Mutations in a minibinder against a ChsH2 OB-fold protein

The target was the ChsH2 C-terminal OB-fold domain-containing protein from Pseudomonadota.

Target sequence: MNPLPSLWGADSPSRLLGSRHIATGELVFPALPGHSPLADQYQVESLAGEGELYSFTIIHPSAKSGINPFALGYLDLEGPVRLFGRLTGGERPLIGGRYRIVADADYGYVFEALEVRP

Starting binder sequence: GPPIDFIVEYAEKKKPLRRVTLPGKPSPELLARFEEIPAAERARARQMFGPENSDAYWYDALFAVLEIRR

Computed backbone of the complex, before any changes:
């Protein structure tokens, strides 16, 4: 991974950054680094802070590994742009559910459900 | 020691839940699909598995399976 552009906006770390192609409107994540030879074709913008879960994958490692099951997913944000990330909270993911994007020290960001599930 | 098999549950909009057992050592076909994924995306997937998961080759195989289903 090239860490040189931050994933998060500098003024408020509550939003991930993407790059929108000026001519076509394509939005990509993460934002292009400022020294990229393509940077003048794109404009950096803040991504939405939440989206709708399109898909999820639950990994069940072998019991011998000692690793608990965990979930990854693709979250659809307005833009449009689809983000891959880790789902937090321990509850089973819900296709079509709303998830917010939260900064995380270990993963960079995680997806957290907006509603508490019983 | 040999890689450990693991189970993956996958779901997406308008398709039924699927459950598969992945071998700890990926098939040559799966490995070839994995090599089609950009290195930065492979590194991000490894990061998403967490720091306690150090055996990158079966997570690399799983990431390739996830990319195939996109």
């Amino acid at each position: 991974m090239n860490p040189l552009p931050s994933l998060w906006g500098a003024d408020s770390p509550s939003r991930l950054l993407g790059s929108r192609h000026i001519a076509t409107g394509e939005l990509v994540f993460p934002a292009l680094p400022g020294h990229s030879p393509l940077a003048d074709q794109y404009q950096v913008e803040s991504l939405a802070g939440e989206g709708e879960l399109y898909s999820f994958t639950i990994i069940h490692p072998s019991a011998k590994s000692g690793i608990n099951p965990f979930a990854l997913g693709y979250l659809d944000l307005e833009g449009p742009v689809r983000l891959f990330g880790r789902l937090t909270g321990g509850e089973r993911p819900l296709i079509g559910g709303r998830y917010r994007i939260v900064a995380d020290a270990d993963y960079g960001y995680v997806f957290e459900a907006l509603e508490v599930r019983p | 020691g040999p890689p450990i098999d693991f189970i993956v549950e996958y779901a997406e909009k308008k398709k039924p839940l699927r459950r598969v057992t992945l071998p700890g050592k990926p098939s040559p076909e799966l490995l070839a699909r994995f090599e089609e994924i950009p290195a930065a995306e492979r590194a991000r997937a490894r990061q998403m598995f967490g720091p306690e998961n150090s055996d990158a080759y079966w997570y690399d195989a799983l990431f390739a399976v996830l990319e195939i289903r996109r």

All structures and binding outcomes here were predicted computationally, and none was measured in an experiment.

1. The first trial paired E9K, in the binder's strand, with L66N, in its third helix. E9 made backbone hydrogen bonding with target I58, hydrogen-bonded to target H60 and formed a salt bridge with target R92, while L66 lay against target T57 and F84. With both mutations, the binder's predicted hold on the target loosened, and the starting design was kept. The variant could not be placed reliably, so its contacts are unknown. Lysine may have been repelled by target R92, or asparagine may have been too polar beside target F84, but the effects were not separated.

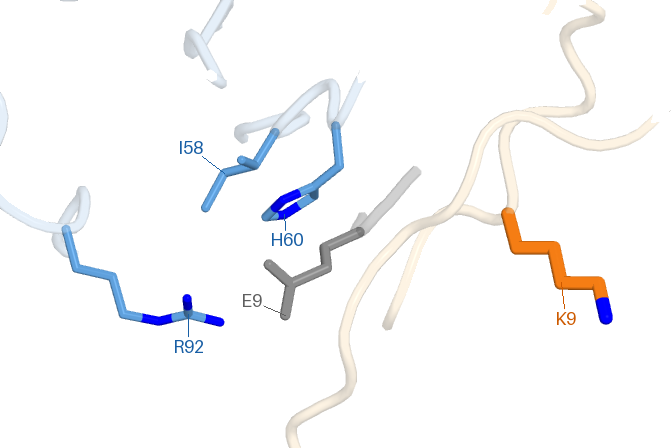
E9K, with the variant laid onto the earlier design's pose, showing the old side chain in gray, the new one in orange, and target I58, H60 and R92 in blue. Throughout, dashed lines are the polar contacts of just the one model drawn; only those that persist from model to model count as bonds in the text.

2. E12S, in the strand, came with D60A, in the third helix. E12 hydrogen-bonded to target Y54 and rested against target Y54 and S55, whereas D60 had no consistent partner. Modelled in complex with the target, the variant was seemingly a far stronger binder, and it became the best design so far. S12 kept the packing without the hydrogen bond, and A60 met target I59. Binder A64 and the E9 backbone reached target T57, and V65 reached target F84, although V8, E9 and Y10 lost some packing. Removing a carboxylate near hydrophobic target I59 may have let the helix settle closer, but neither mutation can be credited alone.

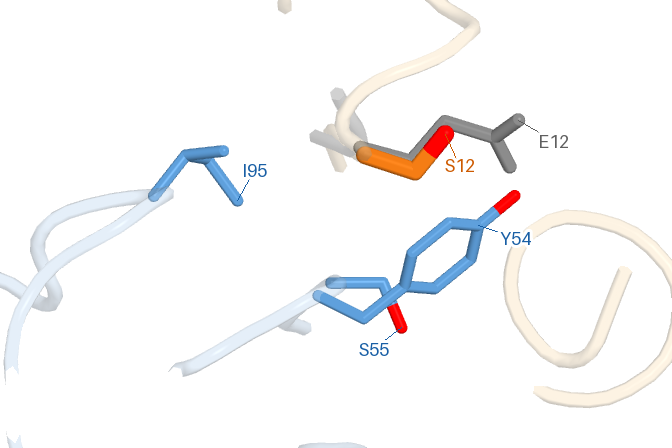
E12S with target Y54, S55 and I95.

3. E52D shortened a binder loop residue that touched target I67. In the prediction, the binder appeared to bind about as tightly as the best design so far, and the mutation was not kept. D52 had no lasting contact with the target, while binder M48 gained one with target F84. The loop's contact with target I67 was probably worth little, or its loss was offset.

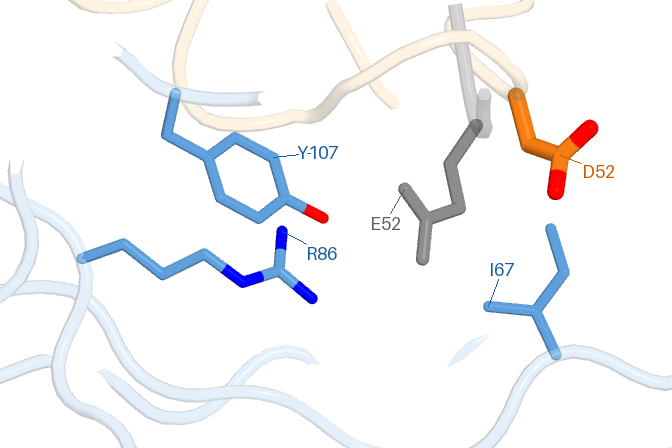
Binder E52D with target I67, R86 and Y107.

4. Q47S changed a second-helix glutamine that only grazed target L4 and Y107. The variant showed essentially unchanged predicted binding, so Q47 stayed. Serine retained a faint contact with target Y107. A polar side chain so loosely engaged presumably had little to lose by being shortened.

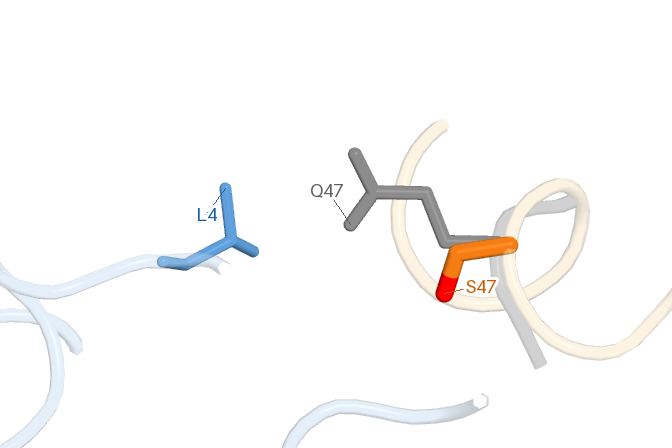
Q47S with target L4.

5. A45V enlarged a second-helix residue that sat against target F84. Under this mutation, the predicted affinity moved sharply upward, and V45 was carried forward. Valine still met target F84, and binder M48 now did too. In the strand, V8 and E9 regained their packing with target I59 and H60, respectively. The extra methyl groups probably filled space beside the aromatic ring, burying more nonpolar surface and perhaps steadying the wider interface.

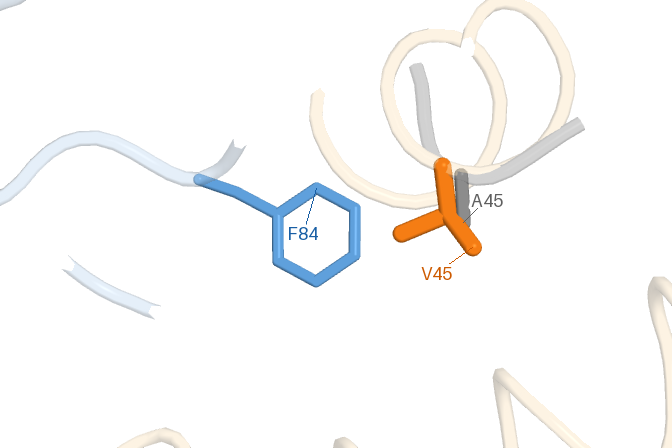
A45V with target F84.

6. V8A trimmed a strand residue that lay against target I59. The variant was predicted to underperform the best design so far and was dropped. Alanine only brushed target T57, I58 and I59. Binder A60 gained a contact with target I59, and V65 lost one with target Y74. Valine's branched side chain both favors a strand conformation and covers a hydrophobic neighbor better than alanine, so either property could explain the loss.

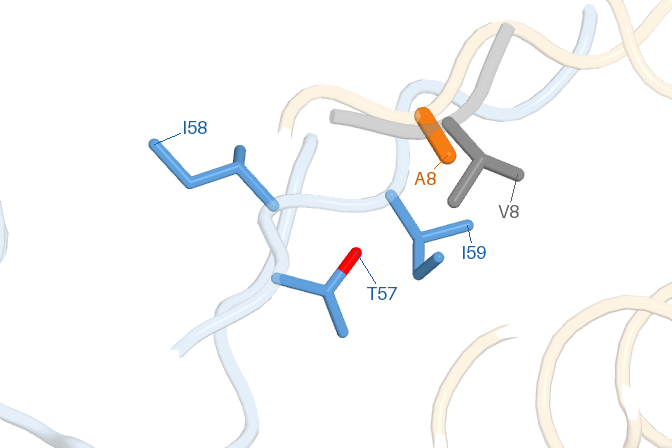
V8A with target T57, I58 and I59.

7. R69Y altered the binder's C-terminal loop, where R69 leaned on target Y74 and its backbone hydrogen-bonded to target R82. With tyrosine there, the modelled hold on the target loosened greatly, and R69 was retained. Y69 still touched target Y74, but the hydrogen bond disappeared, as did the contact between binder V65 and target Y74. The F49 backbone gained a bond to target R86. A rigid ring may have fitted poorly where flexible arginine had lain, pulling the tail's backbone out of position.

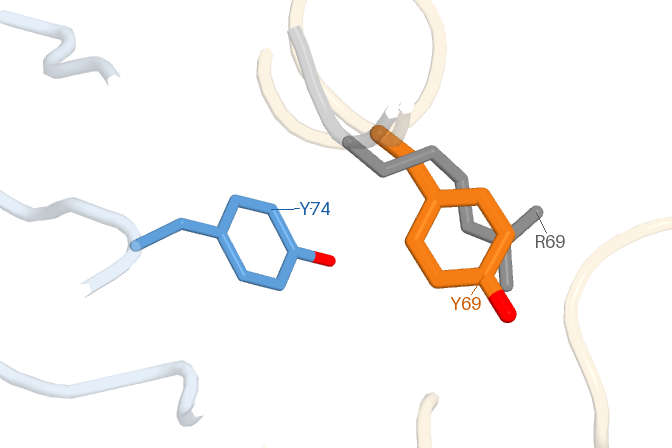
R69Y with target Y74.

8. M48I changed a second-helix residue that nestled among target F84, G85, R86 and Y109, with its backbone hydrogen-bonded to that arginine. The modelled variant was seemingly a much weaker binder and was set aside. Isoleucine reached only target F84 and G85, the hydrogen bond was gone, and binder R44 lost target Y109. Both side chains are hydrophobic, so shape was the likely cause: methionine is long and flexible, while isoleucine is shorter and branches next to the backbone.

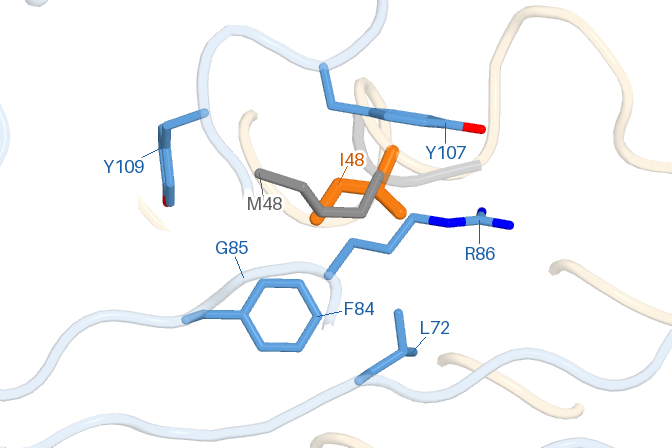
M48I with target L72, F84, G85, R86, Y107 and Y109.

9. F49V replaced the next residue along that helix, whose ring contacted target F70 and L72. With valine, the binder appeared to bind more tightly in the prediction, making this the best design so far. V49 kept target F70, gave up target L72 and formed a backbone hydrogen bond to target R86, while binder A60 gained contact with target I59. The smaller side chain may have let the helices seat more comfortably while still covering the target's aromatic ring.

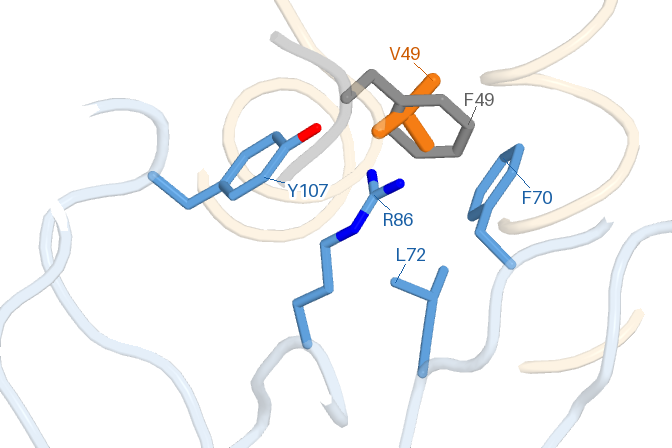
F49V with target F70, L72, R86 and Y107.

10. F6L was combined with K13A. F6, in the strand, rested on target I59 and P61. K13, in the loop after the strand, touched target E52, Y54 and I95, forming a salt bridge with the glutamate and pairing backbones with the tyrosine. The variant showed about the same predicted binding, and neither mutation was kept. L6 only skimmed target I59, H60 and P61, while A13 retained just the packing and backbone pairing with target Y54. This suggests that neither the ring nor the salt bridge was essential.

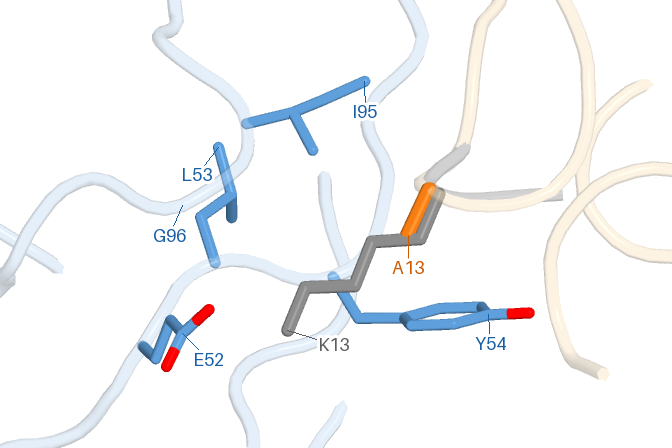
K13A with target E52, L53, Y54, I95 and G96.

11. A64L enlarged a third-helix residue that faced and touched target T57. Under this mutation, the computed affinity moved steeply downward, so A64 stayed. Leucine still touched target T57, but contacts shifted elsewhere. Binder E41 lost target Y74, R44 moved from target Y109 to F29, Y57 traded target I67 for I59, and Q47 came against target Y107. The likely reading is that leucine was too bulky for the gap and displaced the helices.

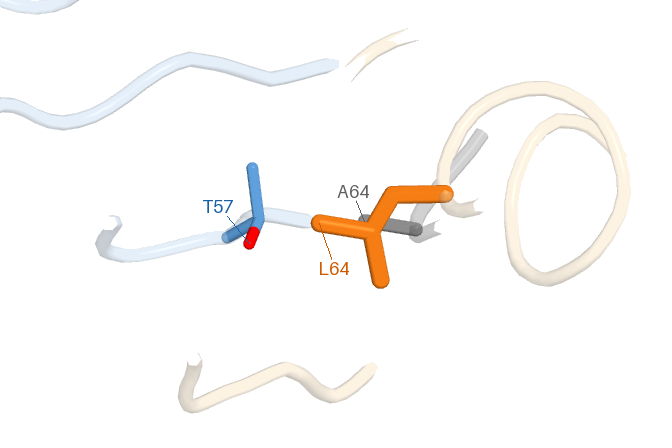
A64L with target T57.

12. F6V, made alone, removed the strand's aromatic ring from target I59 and P61. The variant was predicted to perform like the best design so far and was not adopted. Valine made only glancing contact with target I59 and H60, while binder Y57 gained target I59. Either the ring contributed little or the tyrosine made up for it.

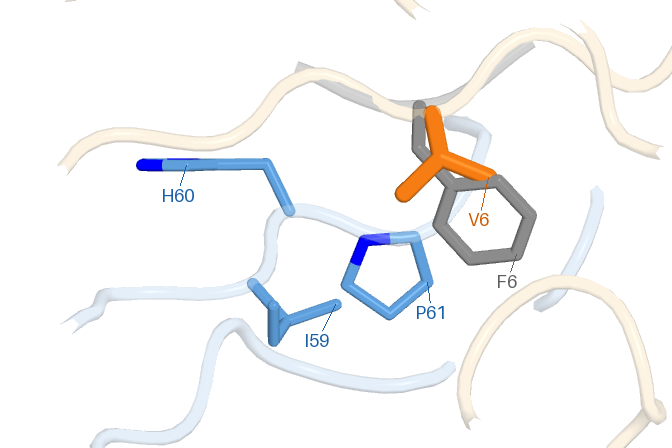
F6V with target I59, H60 and P61.

13. F6P came with Q47R. F6 lay on target I59 and P61, and Q47, in the second helix, by now touched target L4 and hydrogen-bonded to the backbone of target Y107. With both mutations, the predicted hold was essentially unchanged, and neither was carried forward. P6 lightly touched target I59 and H60, and binder Y57 again met target I59. R47 lay against target Y107 without the glutamine's earlier interactions. Proline usually disrupts strands, but may have been tolerated because position 6 preceded the backbone pairing with the target.

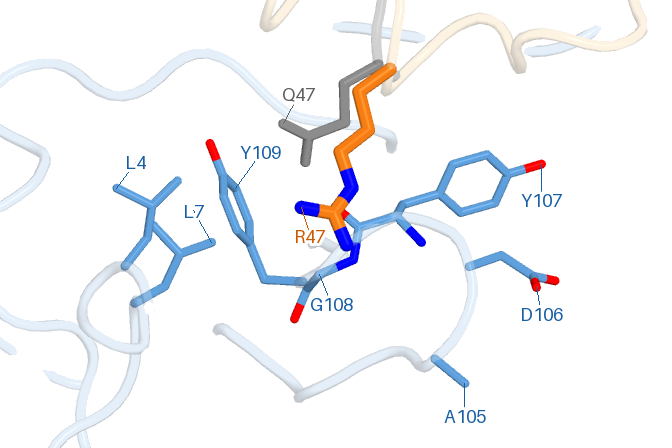
Q47R with target L4, L7 and A105 through Y109.

14. D5H and R70E changed loops at opposite ends of the binder. D5 had marginal contact with target S62, and the R70 backbone hydrogen-bonded to target Y54. Modelled with the target, the variant was seemingly no different as a binder and was not kept. H5 remained marginal, and E70 made the same hydrogen bond. The charge reversal was probably tolerated because that bond did not involve the binder's side chain.

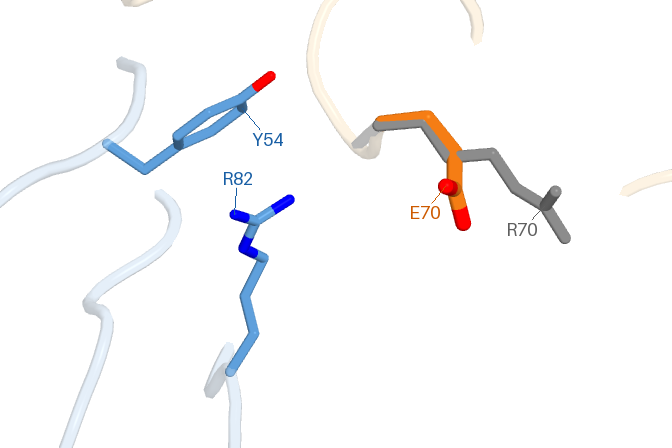
R70E with target Y54 and R82.

15. K13L replaced the loop lysine that formed a salt bridge with target E52 and lay against target Y54 and I95. In the model, the binder appeared to bind about as tightly, so K13 remained. Leucine lost the glutamate but kept the other packing and the backbone pairing with target Y54. Binder E9 and Y10 lost target T57, and Y57 replaced A60 against target I59. As with alanine here, the preserved backbone pairing seemed more relevant than the charge.

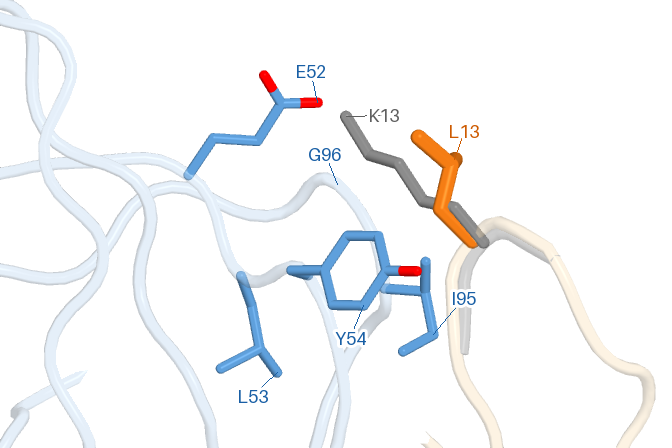
K13L with target E52, L53, Y54, I95 and G96.

16. E9Q neutralized the strand glutamate, which formed a salt bridge with target R92 and hydrogen bonds with target T57, I58 and H60. The variant showed practically unchanged predicted binding and was not adopted. Glutamine kept those hydrogen bonds but lost the salt bridge and the packing against target I58, while binder E52 gained a hydrogen bond to target Y107. A negative charge therefore seemed unnecessary. The loss in the first trial more likely involved the positive charge, disrupted hydrogen bonding or L66N.

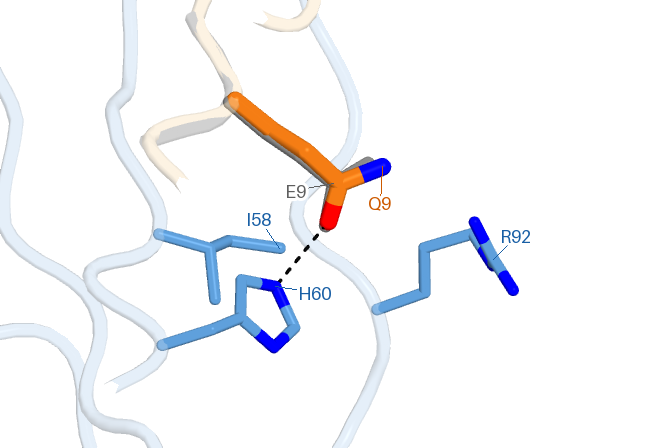
E9Q with target I58, H60 and R92.

17. I7S put a small polar residue in the strand, where isoleucine paired backbones with target H60 and also lay against it. Under this mutation, the expected affinity did not move appreciably, and I7 was kept. Serine lost the packing but preserved the backbone pairing, which was probably this position's main contribution.

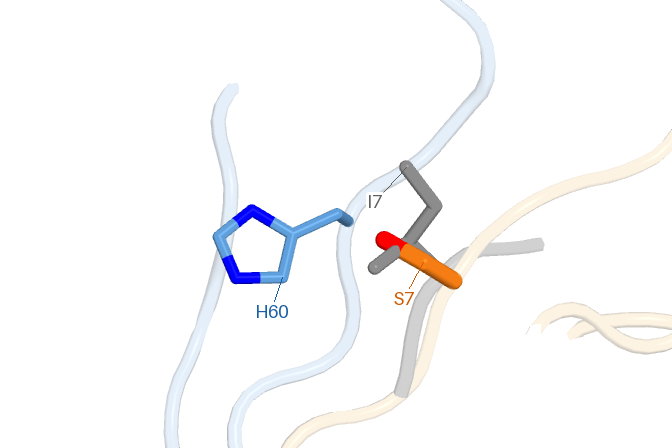
I7S with target H60.

18. I7Y put a large aromatic residue in place of the same isoleucine beside target H60. The variant was predicted to perform like the best design so far, which stayed as it was. Tyrosine kept the backbone pairing and packing and added a hydrogen bond to target H60, while binder A60 lost target I59. The new bond may have gained little because it merely replaced bonds to water.

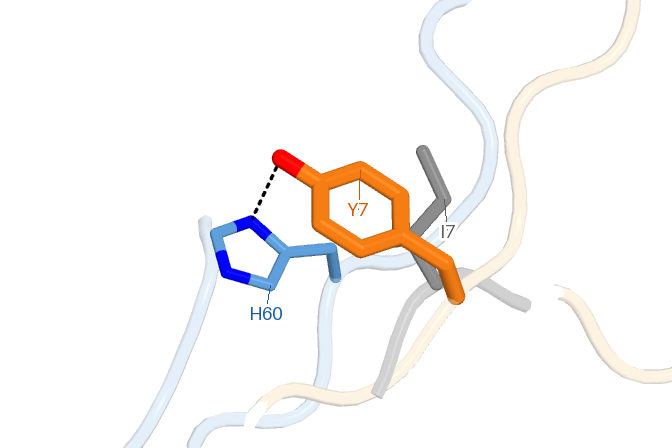
I7Y with target H60.

The best design overall came from trial 9 and carried E12S, A45V, F49V and D60A. It was predicted to bind far better than the starting design, and its interface was modelled with confidence.

Final binder sequence: GPPIDFIVEYASKKKPLRRVTLPGKPSPELLARFEEIPAAERARVRQMVGPENSDAYWYAALFAVLEIRR

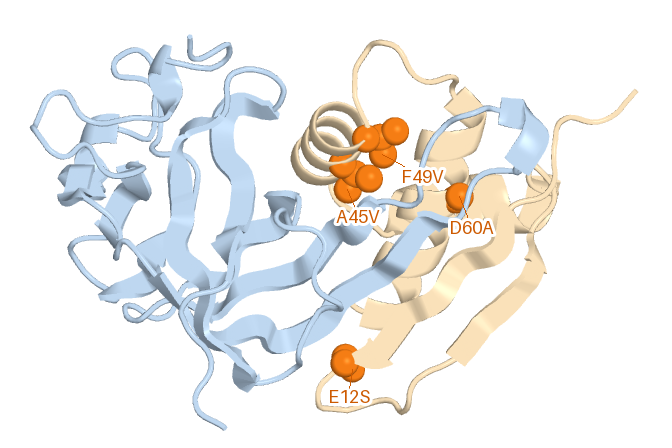
The whole final complex, with the target in pale blue, the binder in pale orange and the side chains that differ from the start as orange spheres.

For this target, the predictions favored a binder strand whose backbone paired with target H60, I58, F56 and Y54 through positions 7, 9, 11 and the adjoining 13. Along it, valine was preferred over alanine at position 8, against target I59. Position 9 accepted glutamate or glutamine, both of which hydrogen-bonded to target H60. Binder positions 6, 7 and 13 tolerated quite different side chains, and the changes tried at 5, 47, 52 and 70 made little predicted difference.

The helices were more sensitive to size and shape. The predictions favored valine at binder position 45 against target F84, methionine at 48 reaching target R86 and Y109, valine over phenylalanine at 49 beside target F70, and a small residue at 64 facing target T57. Alanine at 60 and serine at 12 were favored as a pair. In the tail, arginine at 69 was preferred, lying on target Y74 with its backbone bonded to target R82.

The changes to avoid, by these predictions, were leucine's bulk at binder position 64, isoleucine at 48 and tyrosine at 69, each of which cost a great deal. Alanine at 8 and the combination of E9K with L66N carried smaller but clear penalties.